# Side-chain swaps in an antibody Fv against a stress-response A/B barrel protein

The target is a stress-response A/B barrel domain-containing protein from Pezizomycotina.

Target sequence: MSKIYRVTLFKLPKEEDINGVLPKYAALKDEAKKDGKPYILSASASRIHQDPRNQGFTVCATTSFASLDDMRYYDNEDEAHGAIKTYLKQRVEGPPLMVYMDKE

Starting Fv, numbered sequentially along each chain: VH: QLQLQESGPGLVKPSETLTLTCTVSGGKISGSIYDWVWIRQPPGKGLEWIGHIGELGFAFYNPSLKSRVTVSVDTSKNQFSLKLNSVAATDTALYYCARADLLDHAGAIDIWGQGTLVTVSS VL: QSALTQPASVSGSPGQSITISCTGTSSDVRDLNFLSWYQQHPGKAPELMIYKVSNRPSGVSDRFSGSKSGNTASLTISGLQAEDEADYYCSSLTPNRKLVFGGGTKLTVL

Here is the predicted structure of the unmutated complex.
Amino acid sequence: MSKIYRVTLFKLPKEEDINGVLPKYAALKDEAKKDGKPYILSASASRIHQDPRNQGFTVCATTSFASLDDMRYYDNEDEAHGAIKTYLKQRVEGPPLMVYMDKE
Amino acid sequence: QLQLQESGPGLVKPSETLTLTCTVSGGKISGSIYDWVWIRQPPGKGLEWIGHIGELGFAFYNPSLKSRVTVSVDTSKNQFSLKLNSVAATDTALYYCARADLLDHAGAIDIWGQGTLVTVSS
Amino acid sequence: QSALTQPASVSGSPGQSITISCTGTSSDVRDLNFLSWYQQHPGKAPELMIYKVSNRPSGVSDRFSGSKSGNTASLTISGLQAEDEADYYCSSLTPNRKLVFGGGTKLTVL
């Protein structure tokens, strides 16, 4: 089974909202549990440098998982990720862009 | 074992607002790999997408209905709702709520409610 | 919707193979990469038969298959049976997150 590498881009126009989300992703690997155990292989988020090609995206989150099943759990069940989604609701300016791929 | 059940009035007067609610059981509405969808079917006619709501509460609507329609989610009740303003006889239809599965079915609808008939009549 | 065009009806005899077409007529649906098919029996909710052009969900008979060529997708039903008599809809999710249905095809088994 291939590892899953995931990138999510957010439009957070306010600096304080960017500052609020970065530590939540930094803590995510340690806080997220599946059957009481850590399962996220890596998690971080960073500010995006301003560039006219960025289409308004300001934060890039990167996560990785051992399997698609773990990513499914991350999206549907994980309470730590759920808290991030609650924080982002009403702060993001439009839908995120999410891509995921096999790690080659 | 996730199930969807439509609820709301079967009869609505012209010019009034139709409100329907879909109750989700056997799973949580808060998953981000799903869109929560409203579709209707006038008697003897085809399926028409009304709108749907997905991750972070972003909603998308059929352009032909966009000025009159709102879809919303209440996660505390595990429900999503349709509001259609200013109804006319042409809004008489069987209304379905449904789930689209972005991850495992590439955005296809994998779960449908049973449908609820709404008649717009004086 | 007019963006996905299906024949109004098709018919076949038990044991035959039949094909239902779905043609994308606008730029938003011409690629058909996320094309799905639904079966609807009278008085029942639709049921997913094919997703992403050619994939069968669990529990759907391998008599149902999907393909595409250019801007036309096809649902093929082999070994036609009486219970296959139903309405069939194609559907596509556009890049801007809108859902489109074809007008539907009534399959009659003679």
């Amino acid at each position: 089974m291939s590892k899953i590498y995931r990138v999510t881009l957010f439009k957070l126009p306010k600096e304080e909202d960017i500052n609020g989300v970065l530590p939540k992703y930094a803590a995510l690997k340690d806080e997220a549990k599946k059957d009481g155990k850590p399962y996220i292989l890596s998690a971080s988020a960073s500010r995006i440098h301003q560039d006219p090609r960025n289409q308004g995206f300001t934060v890039c989150a990167t996560t990785s998982f051992a399997s698609l099943d773990d990513m499914r759990y991350y999206d549907n069940e994980d309470e730590a990720h759920g808290a991030i989604k609650t924080y982002l609701k009403q702060r993001v300016e439009g839908p995120p862009l999410m891509v995921y791929m096999d790690k080659e | 074992q996730l199930q969807l059940q439509e609820s709301g009035p079967g009869l609505v007067k012209p010019s009034e607002t139709l409100t329907l609610t879909c109750t989700v059981s056997g799973g949580k509405i808060s998953g981000s790999i799903y869109d929560w969808v409203w579709i209707r079917q006038p008697p003897g006619k085809g399926l028409e997408w009304i709108g749907h709501i997905g991750e972070l509460g972003f909603a998308f609507y059929n352009p032909s209905l966009k000025s009159r329609v709102t879809v919303s989610v209440d996660t505390s009740k595990n429900q999503f709702s349709l509001k259609l303003n200013s109804v006319a006889a042409t809004d008489t239809a069987l209304y379905y709520c449904a789930r689209a599965d972005l991850l495992d079915h590439a955005g296809a609808i994998d779960i449908w409610g049973q449908g609820t008939l709404v008649t717009v009549s004086s | 919707q007019s963006a996905l065009t299906q024949p109004a009806s098709v018919s076949g005899s038990p044991g035959q193979s039949i094909t239902i077409s779905c043609t994308g007529t606008s730029s938003d649906v011409r690629d058909l990469n996320f094309l799905s098919w639904y079966q609807q029996h009278p008085g029942k909710a639709p049921e997913l038969m094919i997703y992403k052009v050619s994939n069968r969900p669990s529990g759907v008979s391998d008599r149902f298959s999907g393909s595409k060529s250019g801007n036309t997708a096809s649902l093929t039903i082999s070994g036609l049976q009486a219970e296959d008599e139903a309405d069939y809809y194609c559907s596509s999710l556009t890049p801007n997150r809108k859902l489109v249905f074809g007008g539907g095809t009534k399959l009659t088994v003679l």

All structures and binding effects are computed, not measured, and may be mistaken.

Trial 1. Heavy I33N + heavy L103Q is predicted to improve binding and becomes the current lead. In CDR-H1, heavy N33 keeps the isoleucine's packing against target D75 and N76, and its backbone adds a hydrogen bond to the latter. In CDR-H3, heavy L103 lies against target R72 and Y100, whereas the glutamine meets target M71 and hydrogen-bonds to the backbone of target L68. Amides plausibly suit this partly polar surface, although neither swap is tested alone.

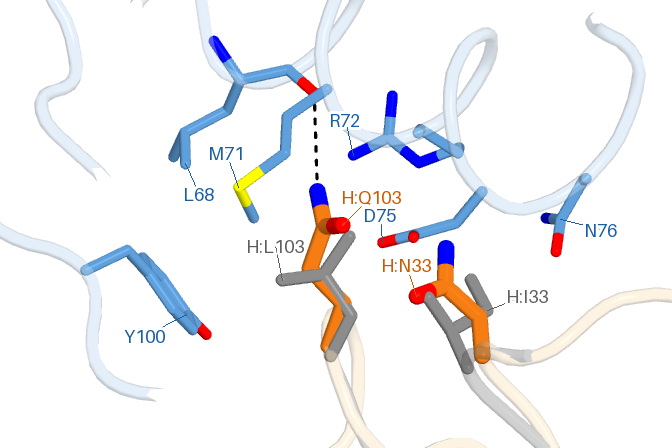
Heavy I33N + heavy L103Q near target L68, M71, R72, D75, N76 and Y100, with old side chains gray, new ones orange and target residues blue. These views use one predicted model apiece and draw its polar contacts as dashes; a bond that most other predictions lack is treated as absent in the text.

Trial 2. Heavy S32E + heavy F58T is far inferior to the current lead by the score. Heavy S32 in CDR-H1 hydrogen-bonds with target D75, N76 and K85, while heavy F58 in CDR-H2 covers target V92, G94, P95 and P96. The variant cannot be placed reliably on the target. Glutamate may be repelled by target D75, and threonine is probably too small to replace the ring.

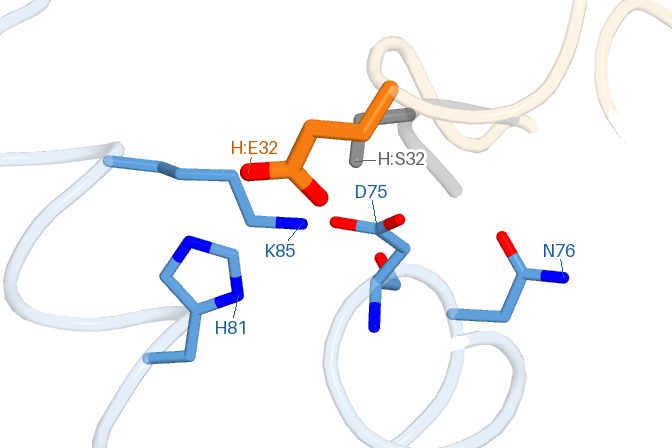
Heavy S32E, overlaid on the earlier design's pose, with target D75, N76, H81 and K85.

Trial 3. Heavy G31T + heavy F58I is predicted to impair binding. Heavy G31 in CDR-H1 only grazes target D75 and N76, and the threonine finds no lasting partner. Of the ring's contacts, heavy I58 retains only target P95. Heavy L56 gains packing against target V92, but heavy S32 trades hydrogen bonds to target D75 for packing, and heavy N33 loses its bond to target N76. Poorer coverage of the target loop, a disturbed CDR-H1 or both could be responsible.

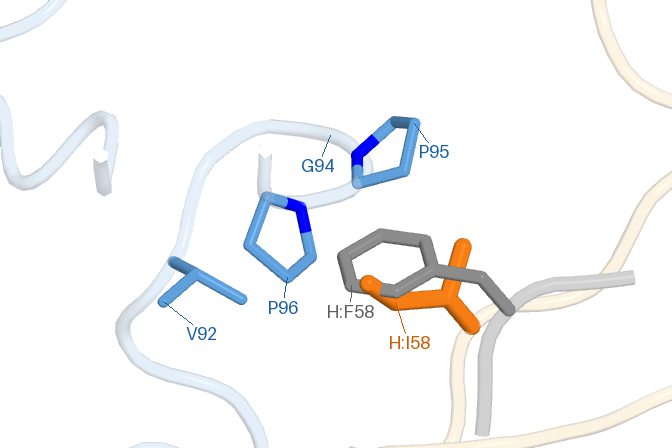
Heavy F58I with target V92, G94, P95 and P96.

Trial 4. The CDR-H3 pair heavy Q103L + heavy D104G is predicted to be strongly deleterious. It removes the glutamine that bonds to the backbone of target L68 and the aspartate that forms a salt bridge with target R72, and no dependable pose emerges. Because the starting design accommodates heavy L103, suspicion falls on the lost charge, but the trial does not separate the two effects.

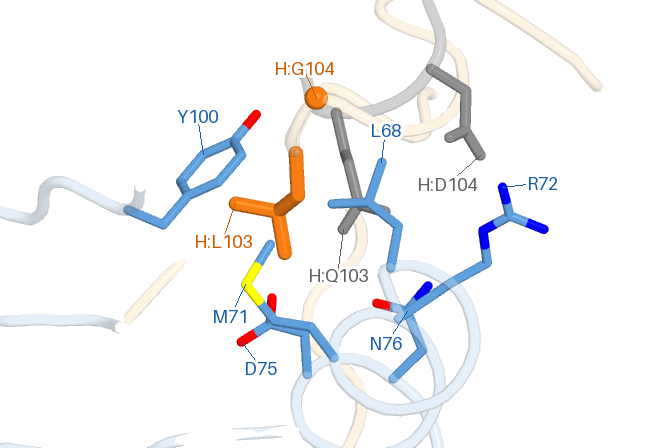
Heavy Q103L + heavy D104G with target L68, M71, R72 and Y100.

Trial 5. With heavy L56H + heavy F58L, the design is far inferior by the score. In the current lead, heavy L56 in CDR-H2 rests against target K85, L88 and P96, beside the loop covered by heavy F58. The variant's placement is uncertain. A more polar histidine and a smaller, nonaromatic leucine probably match this largely nonpolar patch less well.

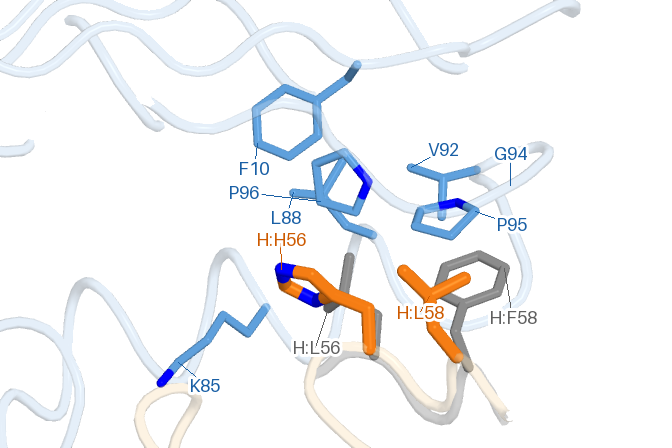
Heavy L56H + heavy F58L, overlaid on the earlier design's pose, with target K85, L88, V92, P95 and P96.

Trial 6. Heavy F58N + heavy Q103F is predicted to impair binding severely. The model settles on no trustworthy arrangement, so any explanation rests on the old contacts. Asparagine offers little nonpolar surface to target V92, P95 and P96, and a phenylalanine side chain cannot reproduce the hydrogen bond from heavy Q103 to the backbone of target L68.

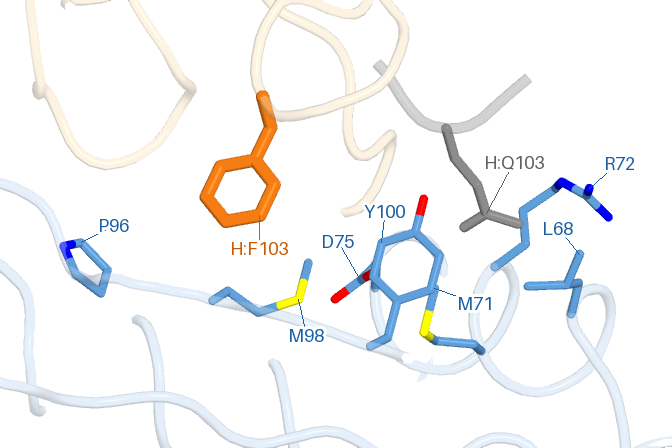
Heavy Q103F, overlaid on the earlier design's pose, with target L68, M71, R72 and Y100.

Trial 7. Heavy S32Y + heavy E55L is markedly inferior by the score. Heavy Y32 lies against target D75, H81 and K85, but the serine's hydrogen bonds disappear, as does the bond from heavy N33 to target N76. In CDR-H2, heavy L55 packs against target P96, which the glutamate only brushes, and heavy L56 reaches target V92. The added packing apparently cannot make up for the lost polar network.

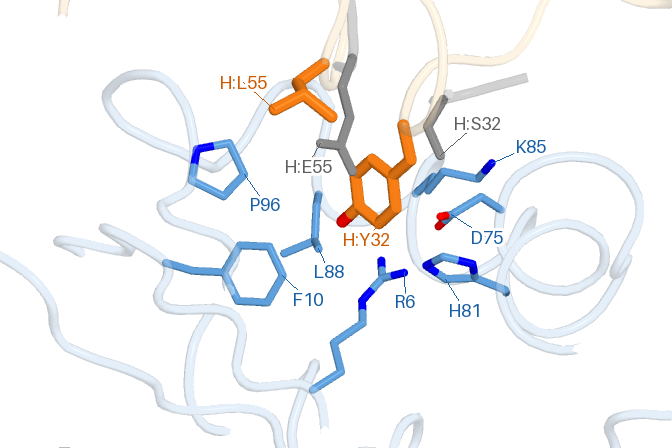
Heavy S32Y + heavy E55L with target D75, H81, K85 and P96.

Trial 8. Heavy L56E + heavy F58N is predicted to be highly deleterious. The swaps replace the hydrophobic side chains that cover target L88, V92, P95 and P96, and the variant has no well-defined position on the target. Although target K85 is close by, any attraction to the glutamate is probably outweighed by the cost of burying polar groups against nonpolar surface.

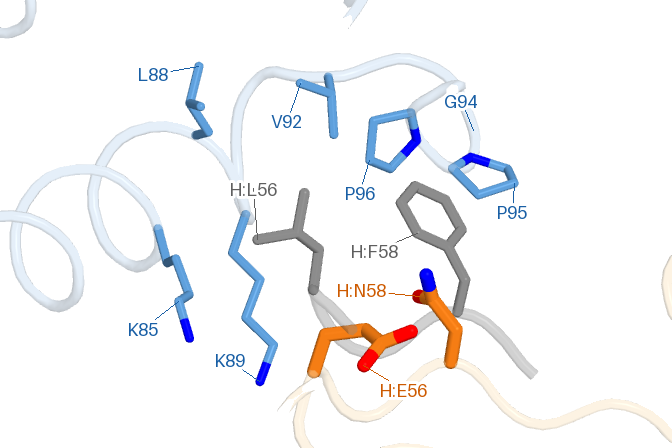
Heavy L56E + heavy F58N with target K85, L88, V92, P95 and P96.

Trial 9. Heavy S30W + light L93Y is superior by the score, and both swaps enter the current lead. Heavy S30 in CDR-H1 makes only glancing contact with target K85, whereas the tryptophan lies against target N76 and E77. Its broad ring plausibly extends the interface. Light position 93 in CDR-L3 has no persistent target contact before or after, so the contacts do not explain any contribution it makes.

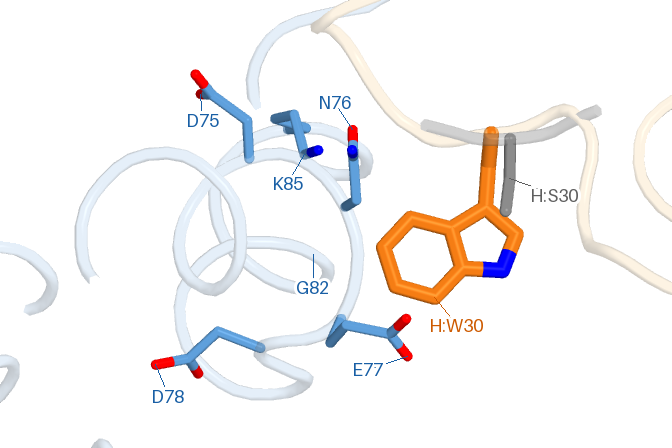
Heavy S30W with target N76, E77 and K85.

Trial 10. Heavy W30K + heavy N33Q is predicted to impair binding relative to the new lead. The lysine replaces the ring's packing with a salt bridge to target E77. Heavy Q33 contacts target R72 and bonds to target N76 through its side chain instead of its backbone. Nearby, heavy S32 loses hydrogen bonds to target K85 and the backbone of target D75, and heavy Y34 loses one to target N76. These losses seem to outweigh the new charge pair.

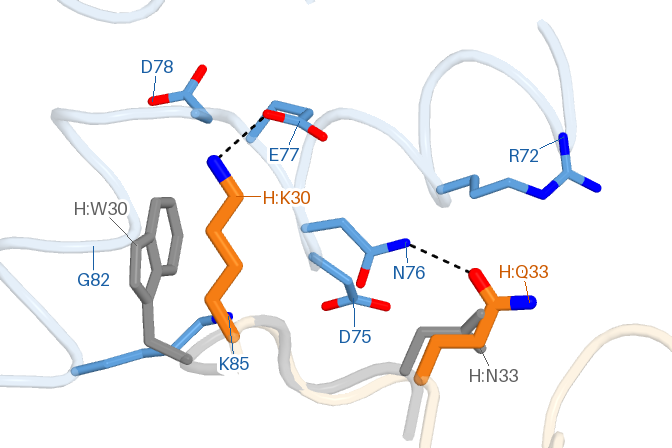
Heavy W30K + heavy N33Q with target R72, D75, N76, E77 and K85.

Trial 11. Heavy N33E + heavy L56S is far inferior by the score. No reliable complex is obtained to show whether the backbone bond from heavy position 33 to target N76 survives. The glutamate would bring negative charge near target D75 and E77, while serine is probably too short and polar to replace the leucine against target K85, L88 and P96.

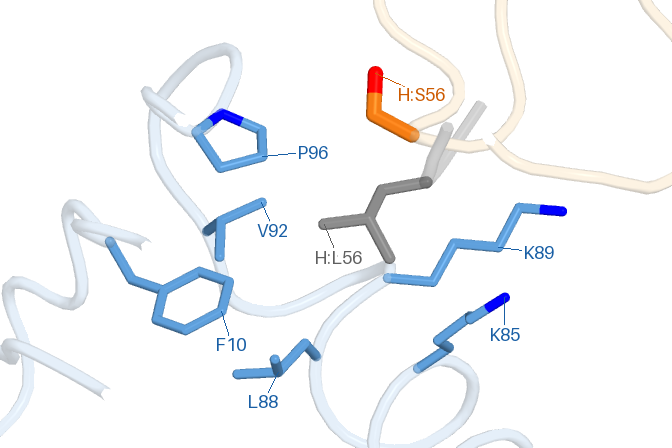
Heavy L56S with target K85, L88, V92 and P96.

Trial 12. Heavy E55Y + heavy F58L is predicted to be deleterious. Heavy Y55 packs against target K85, in place of the glutamate's faint contact with target P96. Heavy L58 keeps target P95 but gives up target V92, G94 and P96, and heavy Y34 loses its hydrogen bond to target N76. As with isoleucine in trial 3, an aliphatic side chain appears unable to span the loop as the ring does.

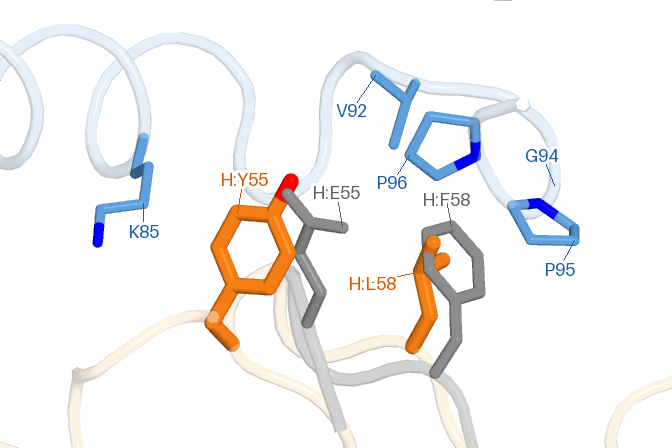
Heavy E55Y + heavy F58L with target K85, V92, G94, P95 and P96.

Trial 13. Heavy L56Q + heavy Q103M is predicted to impair binding greatly. Heavy Q56 merely skims target K85, L88, P96 and their neighbors, where the leucine sits closely. Heavy M103 lies against target L68, M71 and R72 but lacks the glutamine's hydrogen bond. Heavy N33 gains packing with target D75 and N76, yet the pair seems doubly mismatched, putting an amide on a nonpolar patch and removing one from a backbone partner.

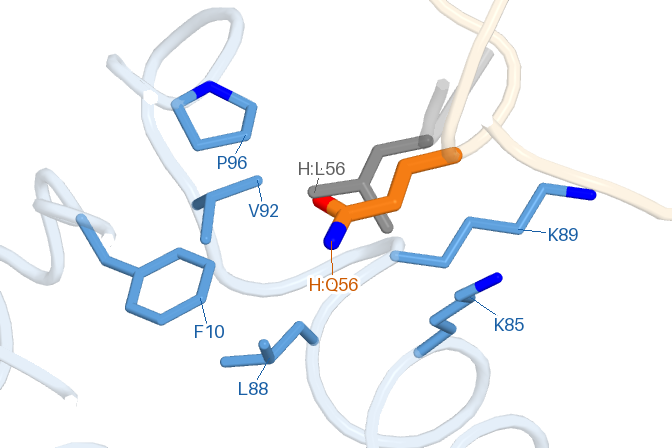
Heavy L56Q with target F10, K85, L88, K89, V92 and P96.

Trial 14. Heavy N33G + heavy F58A is much inferior by the score. The variant's pose is too uncertain to assign contacts. Alanine removes the ring that covers target V92, G94, P95 and P96. Glycine could in principle keep the backbone bond to target N76, but its flexibility may loosen CDR-H1.

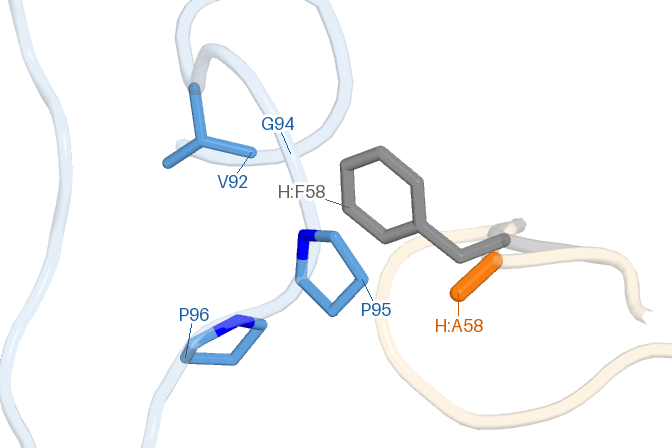
Heavy F58A, overlaid on the earlier design's pose, with target V92, G94, P95 and P96.

Trial 15. Heavy E55I + heavy G57D is predicted to be beneficial and is carried forward. Heavy I55 turns a marginal contact with target P96 into close packing. Heavy G57 has no consistent partner, whereas the aspartate lies against target K89 and forms a salt bridge with it. Either swap may help, and both add contacts while leaving heavy L56 and F58 in place.

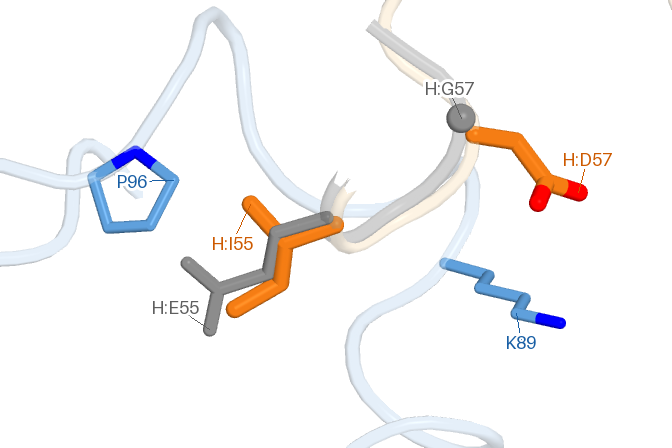
Heavy E55I + heavy G57D with target K89 and P96.

The best design overall combines heavy S30W + I33N + E55I + G57D + L103Q with light L93Y. It is far superior to the starting design by the score, and its interface is predicted with confidence.

Final Fv: VH: QLQLQESGPGLVKPSETLTLTCTVSGGKIWGSNYDWVWIRQPPGKGLEWIGHIGILDFAFYNPSLKSRVTVSVDTSKNQFSLKLNSVAATDTALYYCARADLQDHAGAIDIWGQGTLVTVSS VL: QSALTQPASVSGSPGQSITISCTGTSSDVRDLNFLSWYQQHPGKAPELMIYKVSNRPSGVSDRFSGSKSGNTASLTISGLQAEDEADYYCSSYTPNRKLVFGGGTKLTVL

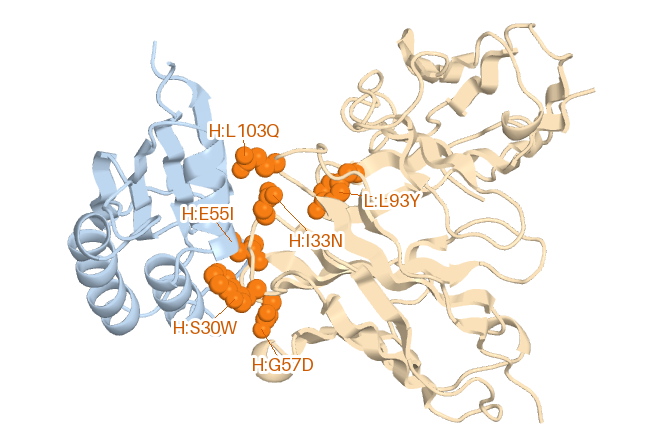
The whole final complex, with the target pale blue, the binder pale orange and side chains that differ from the start as orange spheres.

The predictions favor an interface carried by the three heavy-chain loops, although paired swaps leave each position's preference an inference. In CDR-H2, they favor a hydrophobic leucine at heavy 56 against target K85, L88, V92 and P96, and an aromatic ring at heavy 58 over target V92, G94 and P95. Beside these sit a nonpolar heavy I55 on target P96 and an acidic heavy D57 facing target K89.

In CDR-H1, they favor a small, polar heavy S32 bonded to target D75 and K85, heavy N33 and Y34 bonded to target N76, and a broad heavy W30 over target N76 and E77. In CDR-H3, they favor an amide at heavy 103 for the backbone of target L68 and an acid at heavy 104 for target R72. The predictions argue against polar residues at heavy 56, loss of the ring at heavy 58, bulk at heavy 32, removal of the CDR-H3 polar groups, and new contacts gained at the expense of the CDR-H1 hydrogen bonds.